# Editing a nanobody against an Hsp20/alpha crystallin family protein

The target is an Hsp20/alpha crystallin family protein from *Paenactinomyces guangxiensis*.

Target sequence: MKMYKKHETDDDIIFYFKIPGLSKDKNIKVFTCNQTLTVKGNFSVENSYRHFQHTISIPSNTDVDGIKSIYKNDILEIRLPKEEEPANLTKNINIEFDD

Starting nanobody, numbered sequentially along the chain: EVKLVESGGGLVQPGGSLRLSCAASGSNRILVIMGWYRQTPGKQRDLVADINLFGRTNYGDSVKGRFTISRDNTKNTVYLQMNSLKPEDTAVYYCYGDGLFSPPYWGQGTQVTVSS

Predicted starting complex, target first:
């Protein structure tokens, strides 16, 4: 089963992750480094502590400074705007929670 | 099972307008992407427009500036406002909905005909 879905438009590449029950107090990180996007975190299930990590190649024409992340209805959306400037540095991306 | 129910198609003169609606019913599943594709005989279905749960829109090149997609998440309904219609817009318009982690849903299609 895929853990994410990719959707491409003229201006953006968009990744969707289904992450039930994500909240601001969860230890989850979204960042880019060297043309990769990483989503990783931890959650507890029935007194078990589970780790997950997804690392996805992103196009060199991604505007890294424009990457945005928003969470609603168990879906994490990460939008990667297209541009000609490749990303070579780690960049942390804030998750917006739509409550 | 989600059902997509389309309305608003029909016959219109060049330069006219139509508004399509598509309501999703029958499930508590959230449709992350909703939108419209169109198909003429002998061709693939082409994207007309889509809109996601967060309000981001995407348009086919041939309709940019003339068509506007919108969505009402409380009614699980997507709307397509079609202005400045041309004969080339004549097609069957299919509503489309995707919950992401299952196959997408399609409506039955509604005919739009632009003719003098």
């Amino acid at each position: 089963m895929k853990m994410y879905k990719k959707h491409e438009t003229d201006d953006d590449i968009i990744f969707y992750f289904k992450i039930p029950g994500l909240s601001k107090d969860k230890n989850i990180k979204v960042f880019t480094c060297n043309q990769t996007l990483t989503v990783k975190g931890n959650f507890s299930v029935e007194n078990s502590y589970r780790h997950f990590q997804h690392t996805i190649s992103i196009p060199s024409n991604t505007d890294v400074d424009g990457i945005k992340s928003i969470y609603k209805n168990d879906i994490l959306e990460i939008r990667l705007p297209k541009e000609e400037e490749p990303a070579n540095l780690t960049k942390n991306i804030n998750i917006e929670f739509d409550d | 099972e989600v059902k997509l129910v389309e309305s608003g198609g029909g016959l219109v003169q060049p330069g006219g307008s139509l508004r399509l609606s598509c309501a999703a019913s029958g499930s508590n599943r959230i449709l992350v992407i909703m939108g419209w594709y169109r198909q003429t005989p002998g061709k693939q279905r082409d994207l007309v427009a889509d809109i996601n749960l967060f309000g981001r829109t995407n348009y086919g090149d041939s309709v940019k500036g003339r068509f506007t997609i919108s969505r009402d998440n409380t009614k699980n309904t997507v709307y397509l406002q079609m202005n400045s219609l041309k004969p080339e817009d004549t097609a069957v318009y299919y509503c489309y909905g995707d919950g992401l982690f299952s196959p997408p849903y399609w409506g039955q299609g509604t005919q739009v005909t632009v003719s003098s």

All structures and binding effects described here are computed predictions, not measurements.

## Design 1: phenylalanine 54 to tyrosine, phenylalanine 101 to arginine

The binder's Phe54, in CDR2, rests against target Ile70, Lys72 and Glu77, while its Phe101, in CDR3, meets target Tyr4, Phe17 and Lys18. Editing both is predicted to diminish binding, so the starting nanobody remains the current lead. No reliable bound arrangement emerges. Arginine may be a poor substitute for a ring beside a target lysine, but either edit could be responsible.

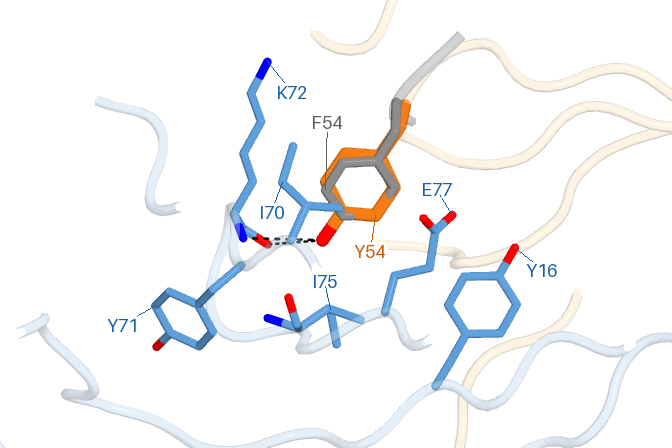
Phenylalanine 54 to tyrosine near target Ile70, Lys72 and Glu77, with the old side chain gray, the new one orange and target residues blue. Each close-up shows one of several predicted models, with close polar atoms joined by dashes; the discussion ignores those that don't recur across predictions.

## Design 2: asparagine 52 to tyrosine, phenylalanine 54 to tyrosine

The binder's Asn52, also in CDR2, hydrogen-bonds to target Tyr16 and Glu77, and Phe54 shares the Glu77 contact. The double tyrosine design underperforms the current lead in silico. Its placement on the target is uncertain, though a bulky ring at 52 could plausibly disrupt the short polar links asparagine makes.

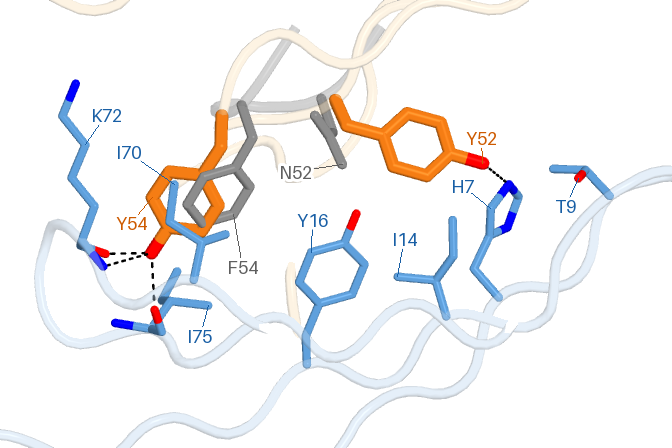
Asparagine 52 to tyrosine and phenylalanine 54 to tyrosine, near target Tyr16, Ile70 and Lys72.

## Design 3: arginine 29 to serine

The binder's Arg29 lies in CDR1 and has no lasting contact with the target. Serine scores level with the current lead and is not kept. It too stays off the target, suggesting that this position matters little, although binder Arg56 loses some contact with target Glu77.

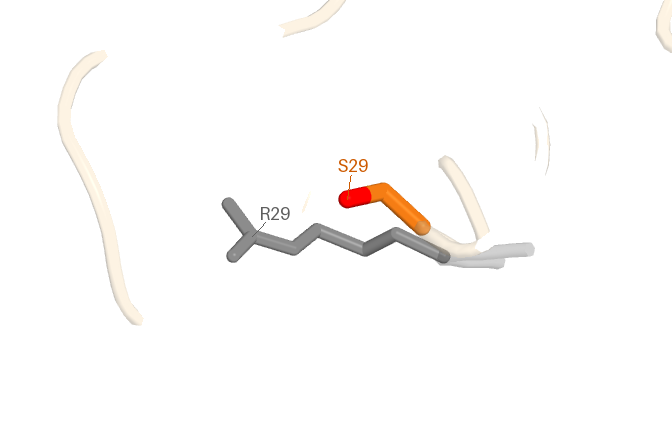
Arginine 29 to serine, with no target residue close enough to draw.

## Design 4: isoleucine 33 to threonine, phenylalanine 101 to aspartate

The binder's Ile33, in CDR1, leans on target His7, and Phe101 covers target Tyr4, Phe17 and Lys18. This design scores below the current lead. It has no dependable docked structure, but both edits trade hydrophobic surface for polar groups, which may be costly to bury.

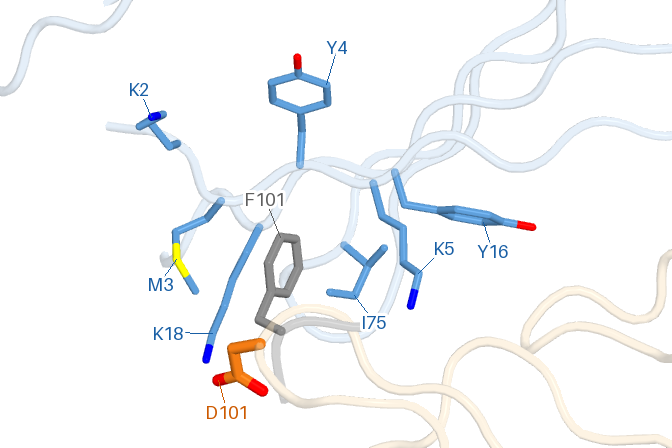
Phenylalanine 101 to aspartate, near target Tyr4, Lys5 and Lys18.

## Design 5: asparagine 52 to aspartate, arginine 56 to lysine

The binder's Asn52 bonds to target Tyr16 and Glu77. Its CDR2 neighbor Arg56 forms a salt bridge with Glu77 and lies against the like-charged target Arg79. Predicted binding is essentially unchanged, and the current lead stands. Asp52 keeps the Tyr16 bond but puts a negative charge near Glu77, while Lys56 pairs with target Asp12 instead. Gains and losses may cancel.

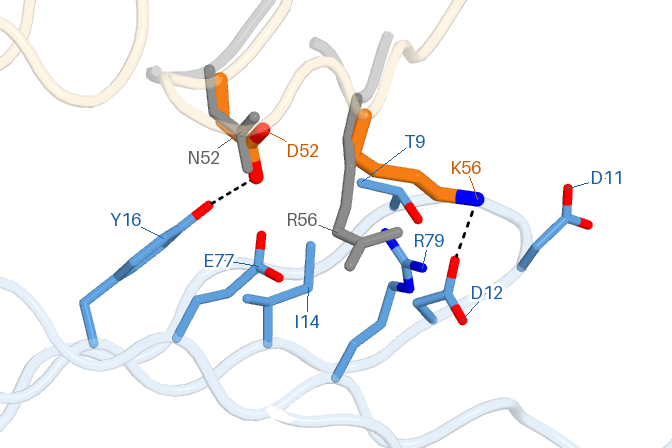
Asparagine 52 to aspartate and arginine 56 to lysine, near target Asp12, Tyr16, Glu77 and Arg79.

## Design 6: asparagine 58 to glycine

The binder's Asn58, in CDR2, sits against Thr9 in a target loop. Glycine is predicted to boost binding, and this design becomes the current lead.

Gly58 only grazes target Asp10, but its surroundings shift. The backbone of binder Tyr59 now hydrogen-bonds to Asp10, and binder Asp61 no longer sits near that like charge. Binder Arg56 leaves target Glu77 and gains Ile14. Removing the side chain probably lets the backbone settle closer to the loop.

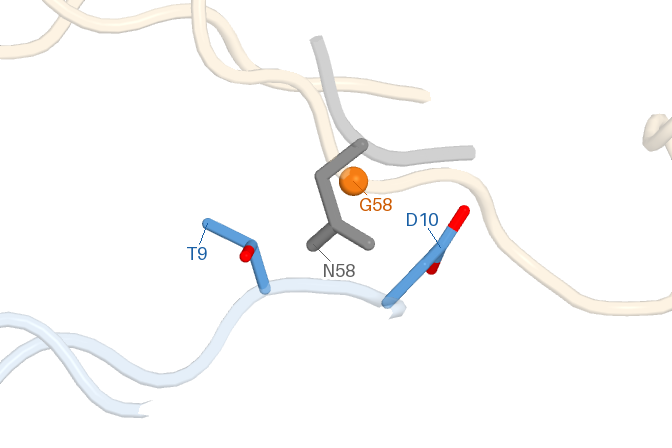
Asparagine 58 to glycine, beside target Thr9 and Asp10.

## Design 7: arginine 56 to histidine, threonine 57 to histidine

The binder's Arg56 now contacts target Ile14 and Arg79, while Thr57 only brushes target Thr9 and Asp10. The histidine pair outperforms the current lead in silico and replaces it. His56 keeps both contacts and hydrogen-bonds to Arg79, His57 makes a backbone-to-backbone bond with Asp10, and binder Asp50 reaches target His7. Reduced charge repulsion or firmer anchoring of the loop could explain the gain.

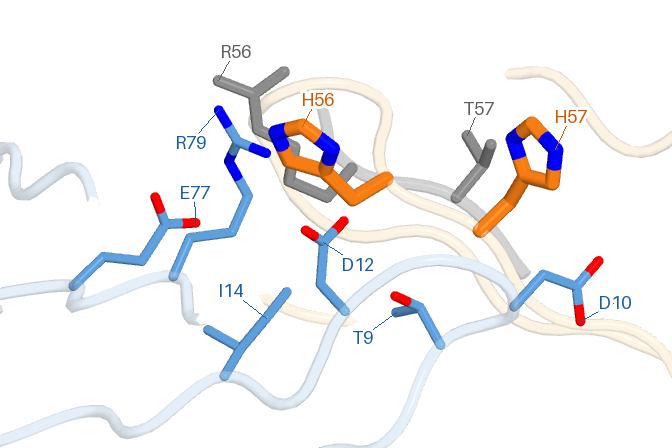
Arginine 56 to histidine and threonine 57 to histidine, near target Asp10, Ile14 and Arg79.

## Design 8: aspartate 98 to leucine, leucine 100 to isoleucine

Both positions are in CDR3. The binder's Asp98, initially paired with target Lys5, has no stable partner in the current lead, while Leu100 nestles against target Lys5, Tyr16 and Ile75. The design scores far below the current lead. Its binding mode is unresolved, so contacts cannot explain the drop.

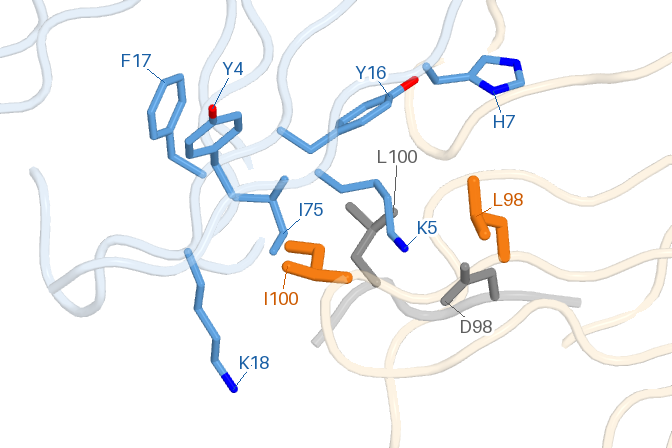
Aspartate 98 to leucine and leucine 100 to isoleucine, near target Lys5, Tyr16 and Ile75.

## Design 9: histidine 56 to arginine, glycine 99 to alanine

The binder's His56 touches target Ile14 and bonds to Arg79, whereas Gly99, in CDR3, has no persistent target contact. Together the edits are predicted to boost binding, giving a new current lead. The restored Arg56 forms a salt bridge with target Asp12, which may offset its closeness to Arg79. Ala99 stays off the target but might stiffen CDR3. Neither edit is tested alone.

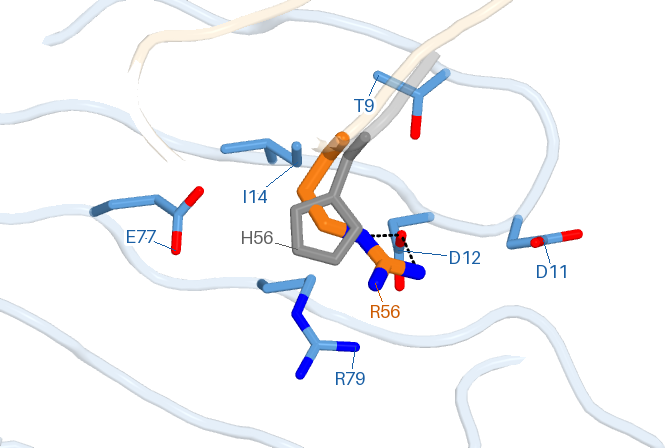
Histidine 56 to arginine, near target Asp12, Ile14 and Arg79.

## Design 10: isoleucine 33 to valine, leucine 100 to isoleucine

The binder's Ile33 contacts target His7 and Tyr16, and Leu100 contacts target Lys5, Tyr16 and Ile75. In silico, this design underperforms the current lead by a wide margin.

Val33 keeps the same partners, but Ile100 leaves Ile75 and spreads toward target Tyr4, Phe17 and Lys18. In CDR2, Arg56 loses target Asp12 and Ile14, and His57 loses its bond to target Asp10. Isoleucine branches closer to the backbone than leucine, which may tilt the binder away from those anchors.

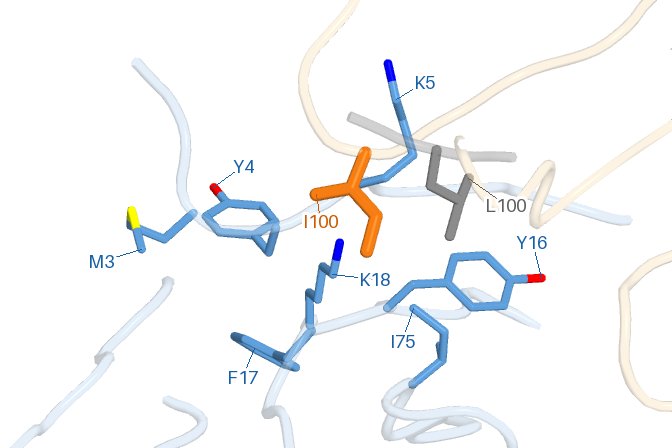
Leucine 100 to isoleucine, near target Tyr4, Lys5, Tyr16 and Ile75.

## Design 11: glycine 58 to asparagine, aspartate 98 to leucine

The binder's Gly58 skims target Thr9 and Asp10, and in the current lead Asp98 again pairs with target Lys5. The edits are predicted to diminish binding sharply and are dropped. Asn58 presses against Thr9, and Leu98 touches Lys5 without the charge attraction. Binder Asp50 loses its hydrogen bond to target His7, and Arg56 loses target Asp12 and Ile14. Crowding at 58 and the lost salt bridge may both contribute.

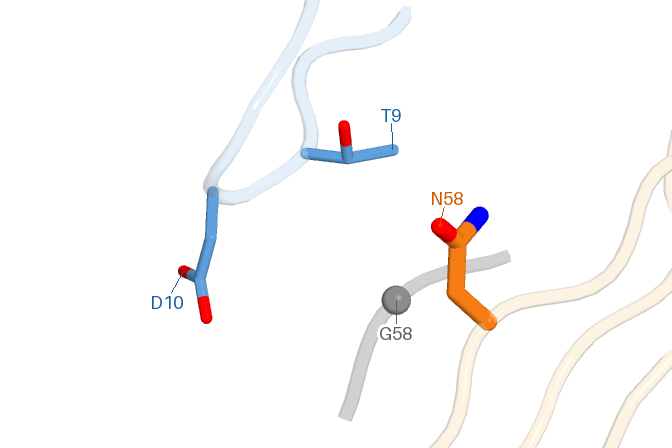
Glycine 58 to asparagine, beside target Thr9 and Asp10.

## Design 12: glycine 58 to asparagine, leucine 100 to isoleucine

The binder's Gly58 lies lightly against target Thr9 and Asp10, and Leu100 against target Lys5, Tyr16 and Ile75. This combination scores far below the current lead. Asn58 scarcely reaches Thr9, while Ile100 shifts as in design 10, with the same CDR2 anchors lost. The repeated pattern casts suspicion on Ile100, though it is never tested alone and Asn58 may add to the loss.

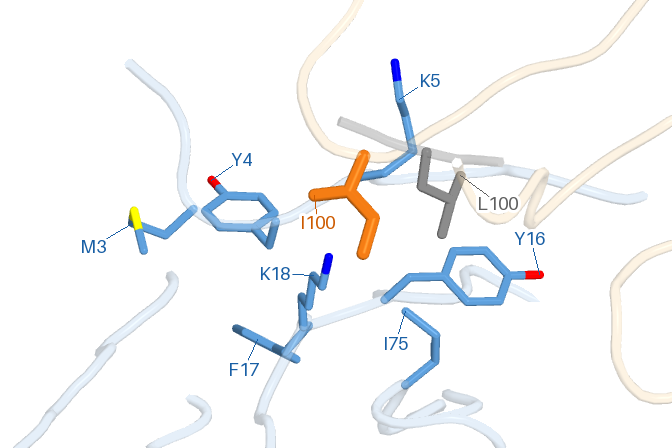
Leucine 100 to isoleucine, near target Lys5, Tyr16, Phe17 and Lys18.

## Design 13: isoleucine 33 to threonine, leucine 53 to alanine

The binder's Ile33 rests on target His7 and Tyr16, and Leu53, in CDR2, on target Lys72. The design heavily underperforms the current lead in silico. No trustworthy complex is predicted, but shrinking both hydrophobic side chains may leave too little surface to seat the binder.

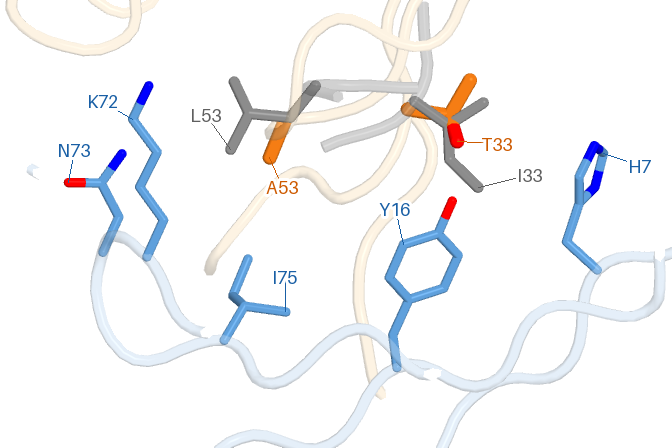
Isoleucine 33 to threonine and leucine 53 to alanine, near target His7, Tyr16 and Lys72.

## Design 14: leucine 53 to tryptophan, phenylalanine 54 to lysine

The binder's Leu53 touches target Lys72, and Phe54 lies across target Ile70, Lys72 and Glu77. The edited pair scores above the current lead and takes its place.

Trp53 rests on target Ile75 and hydrogen-bonds to Glu77, while Lys54 makes only glancing contact with Ile70 and Glu77. Binder Phe101 also gains target Tyr16. Tryptophan offers both a broad hydrophobic face and a hydrogen-bond donor, which seems to suit this mixed patch, though the credit belongs to the pair.

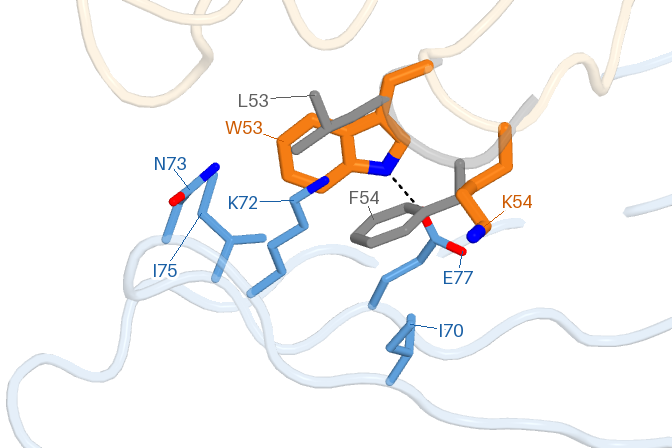
Leucine 53 to tryptophan and phenylalanine 54 to lysine, near target Ile70, Ile75 and Glu77.

## Design 15: phenylalanine 101 to leucine

The binder's Phe101 now spans target Tyr4, Lys5, Tyr16, Phe17 and Lys18. Leucine is predicted to diminish binding and is not adopted. It retains only Lys18, and a regained salt bridge between binder Asp98 and Lys5 does not compensate. Hydrophobicity alone seems insufficient here, where a broad, flat ring can reach the target's aromatic residues.

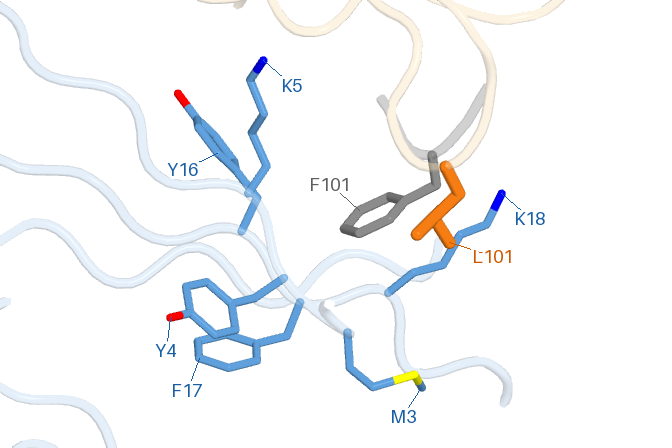
Phenylalanine 101 to leucine, near target Tyr4, Tyr16, Phe17 and Lys18.

## Design 16: aspartate 50 to glycine

The binder's Asp50, in CDR2, lies against target His7 and hydrogen-bonds to it. The glycine design underperforms the current lead in silico. Gly50 makes no sustained contact, and binder Trp53 slips off target Ile75. The aspartate probably both holds His7 and helps position CDR2.

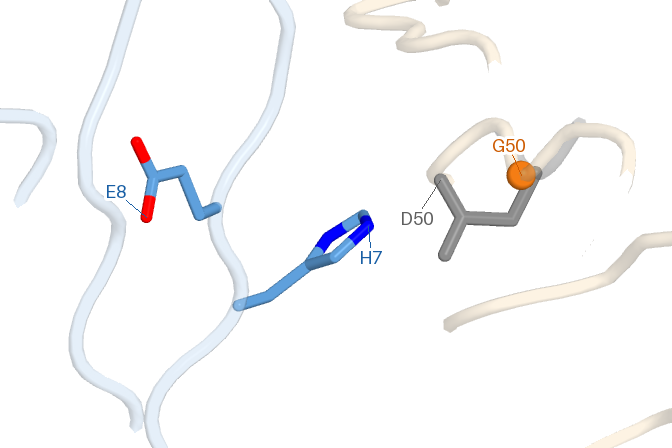
Aspartate 50 to glycine, near target His7 and Glu8.

## The final design

Design 14 is the best overall and scores far above the starting nanobody, with a confidently predicted interface. It carries leucine 53 to tryptophan, phenylalanine 54 to lysine, threonine 57 to histidine, asparagine 58 to glycine and glycine 99 to alanine. Position 56 is arginine again.

Final sequence: EVKLVESGGGLVQPGGSLRLSCAASGSNRILVIMGWYRQTPGKQRDLVADINWKGRHGYGDSVKGRFTISRDNTKNTVYLQMNSLKPEDTAVYYCYGDALFSPPYWGQGTQVTVSS

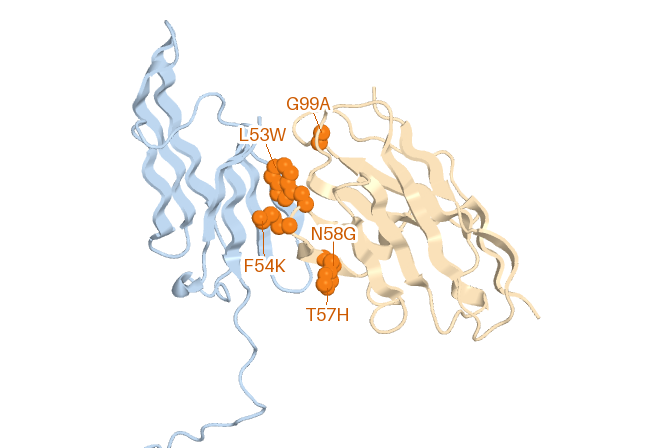
The final complex, with the target pale blue, the binder pale orange and side chains that differ from the start as orange spheres.

## What this target wants from a binder

The predictions favor hydrophobic cover around target Lys5, His7 and Tyr16, supplied by binder Val32, Ile33, Leu100 and an aromatic ring at 101. Short polar side chains complement it, with binder Asp50 bonding to His7 and Asn52 to Tyr16. Target Ile75 and Glu77 suit binder Trp53, at least alongside Lys54.

At the target's acidic loop, the predictions favor glycine at binder position 58, with the backbones of His57 and Tyr59 bonding to target Asp10. Positive side chains complete the fit, as binder Arg56 pairs with target Asp12 and framework Lys64 with Asp10.

The clearest edits to avoid, each predicted on its own to weaken binding, are removing the side chain at 50 and replacing the ring at 101 with leucine. Asparagine at 58 also scores below glycine. Evidence from paired edits alone argues against isoleucine at 100, leucine at 98, a charge at 101, smaller residues at 33 or 53, and tyrosine at 52 or 54.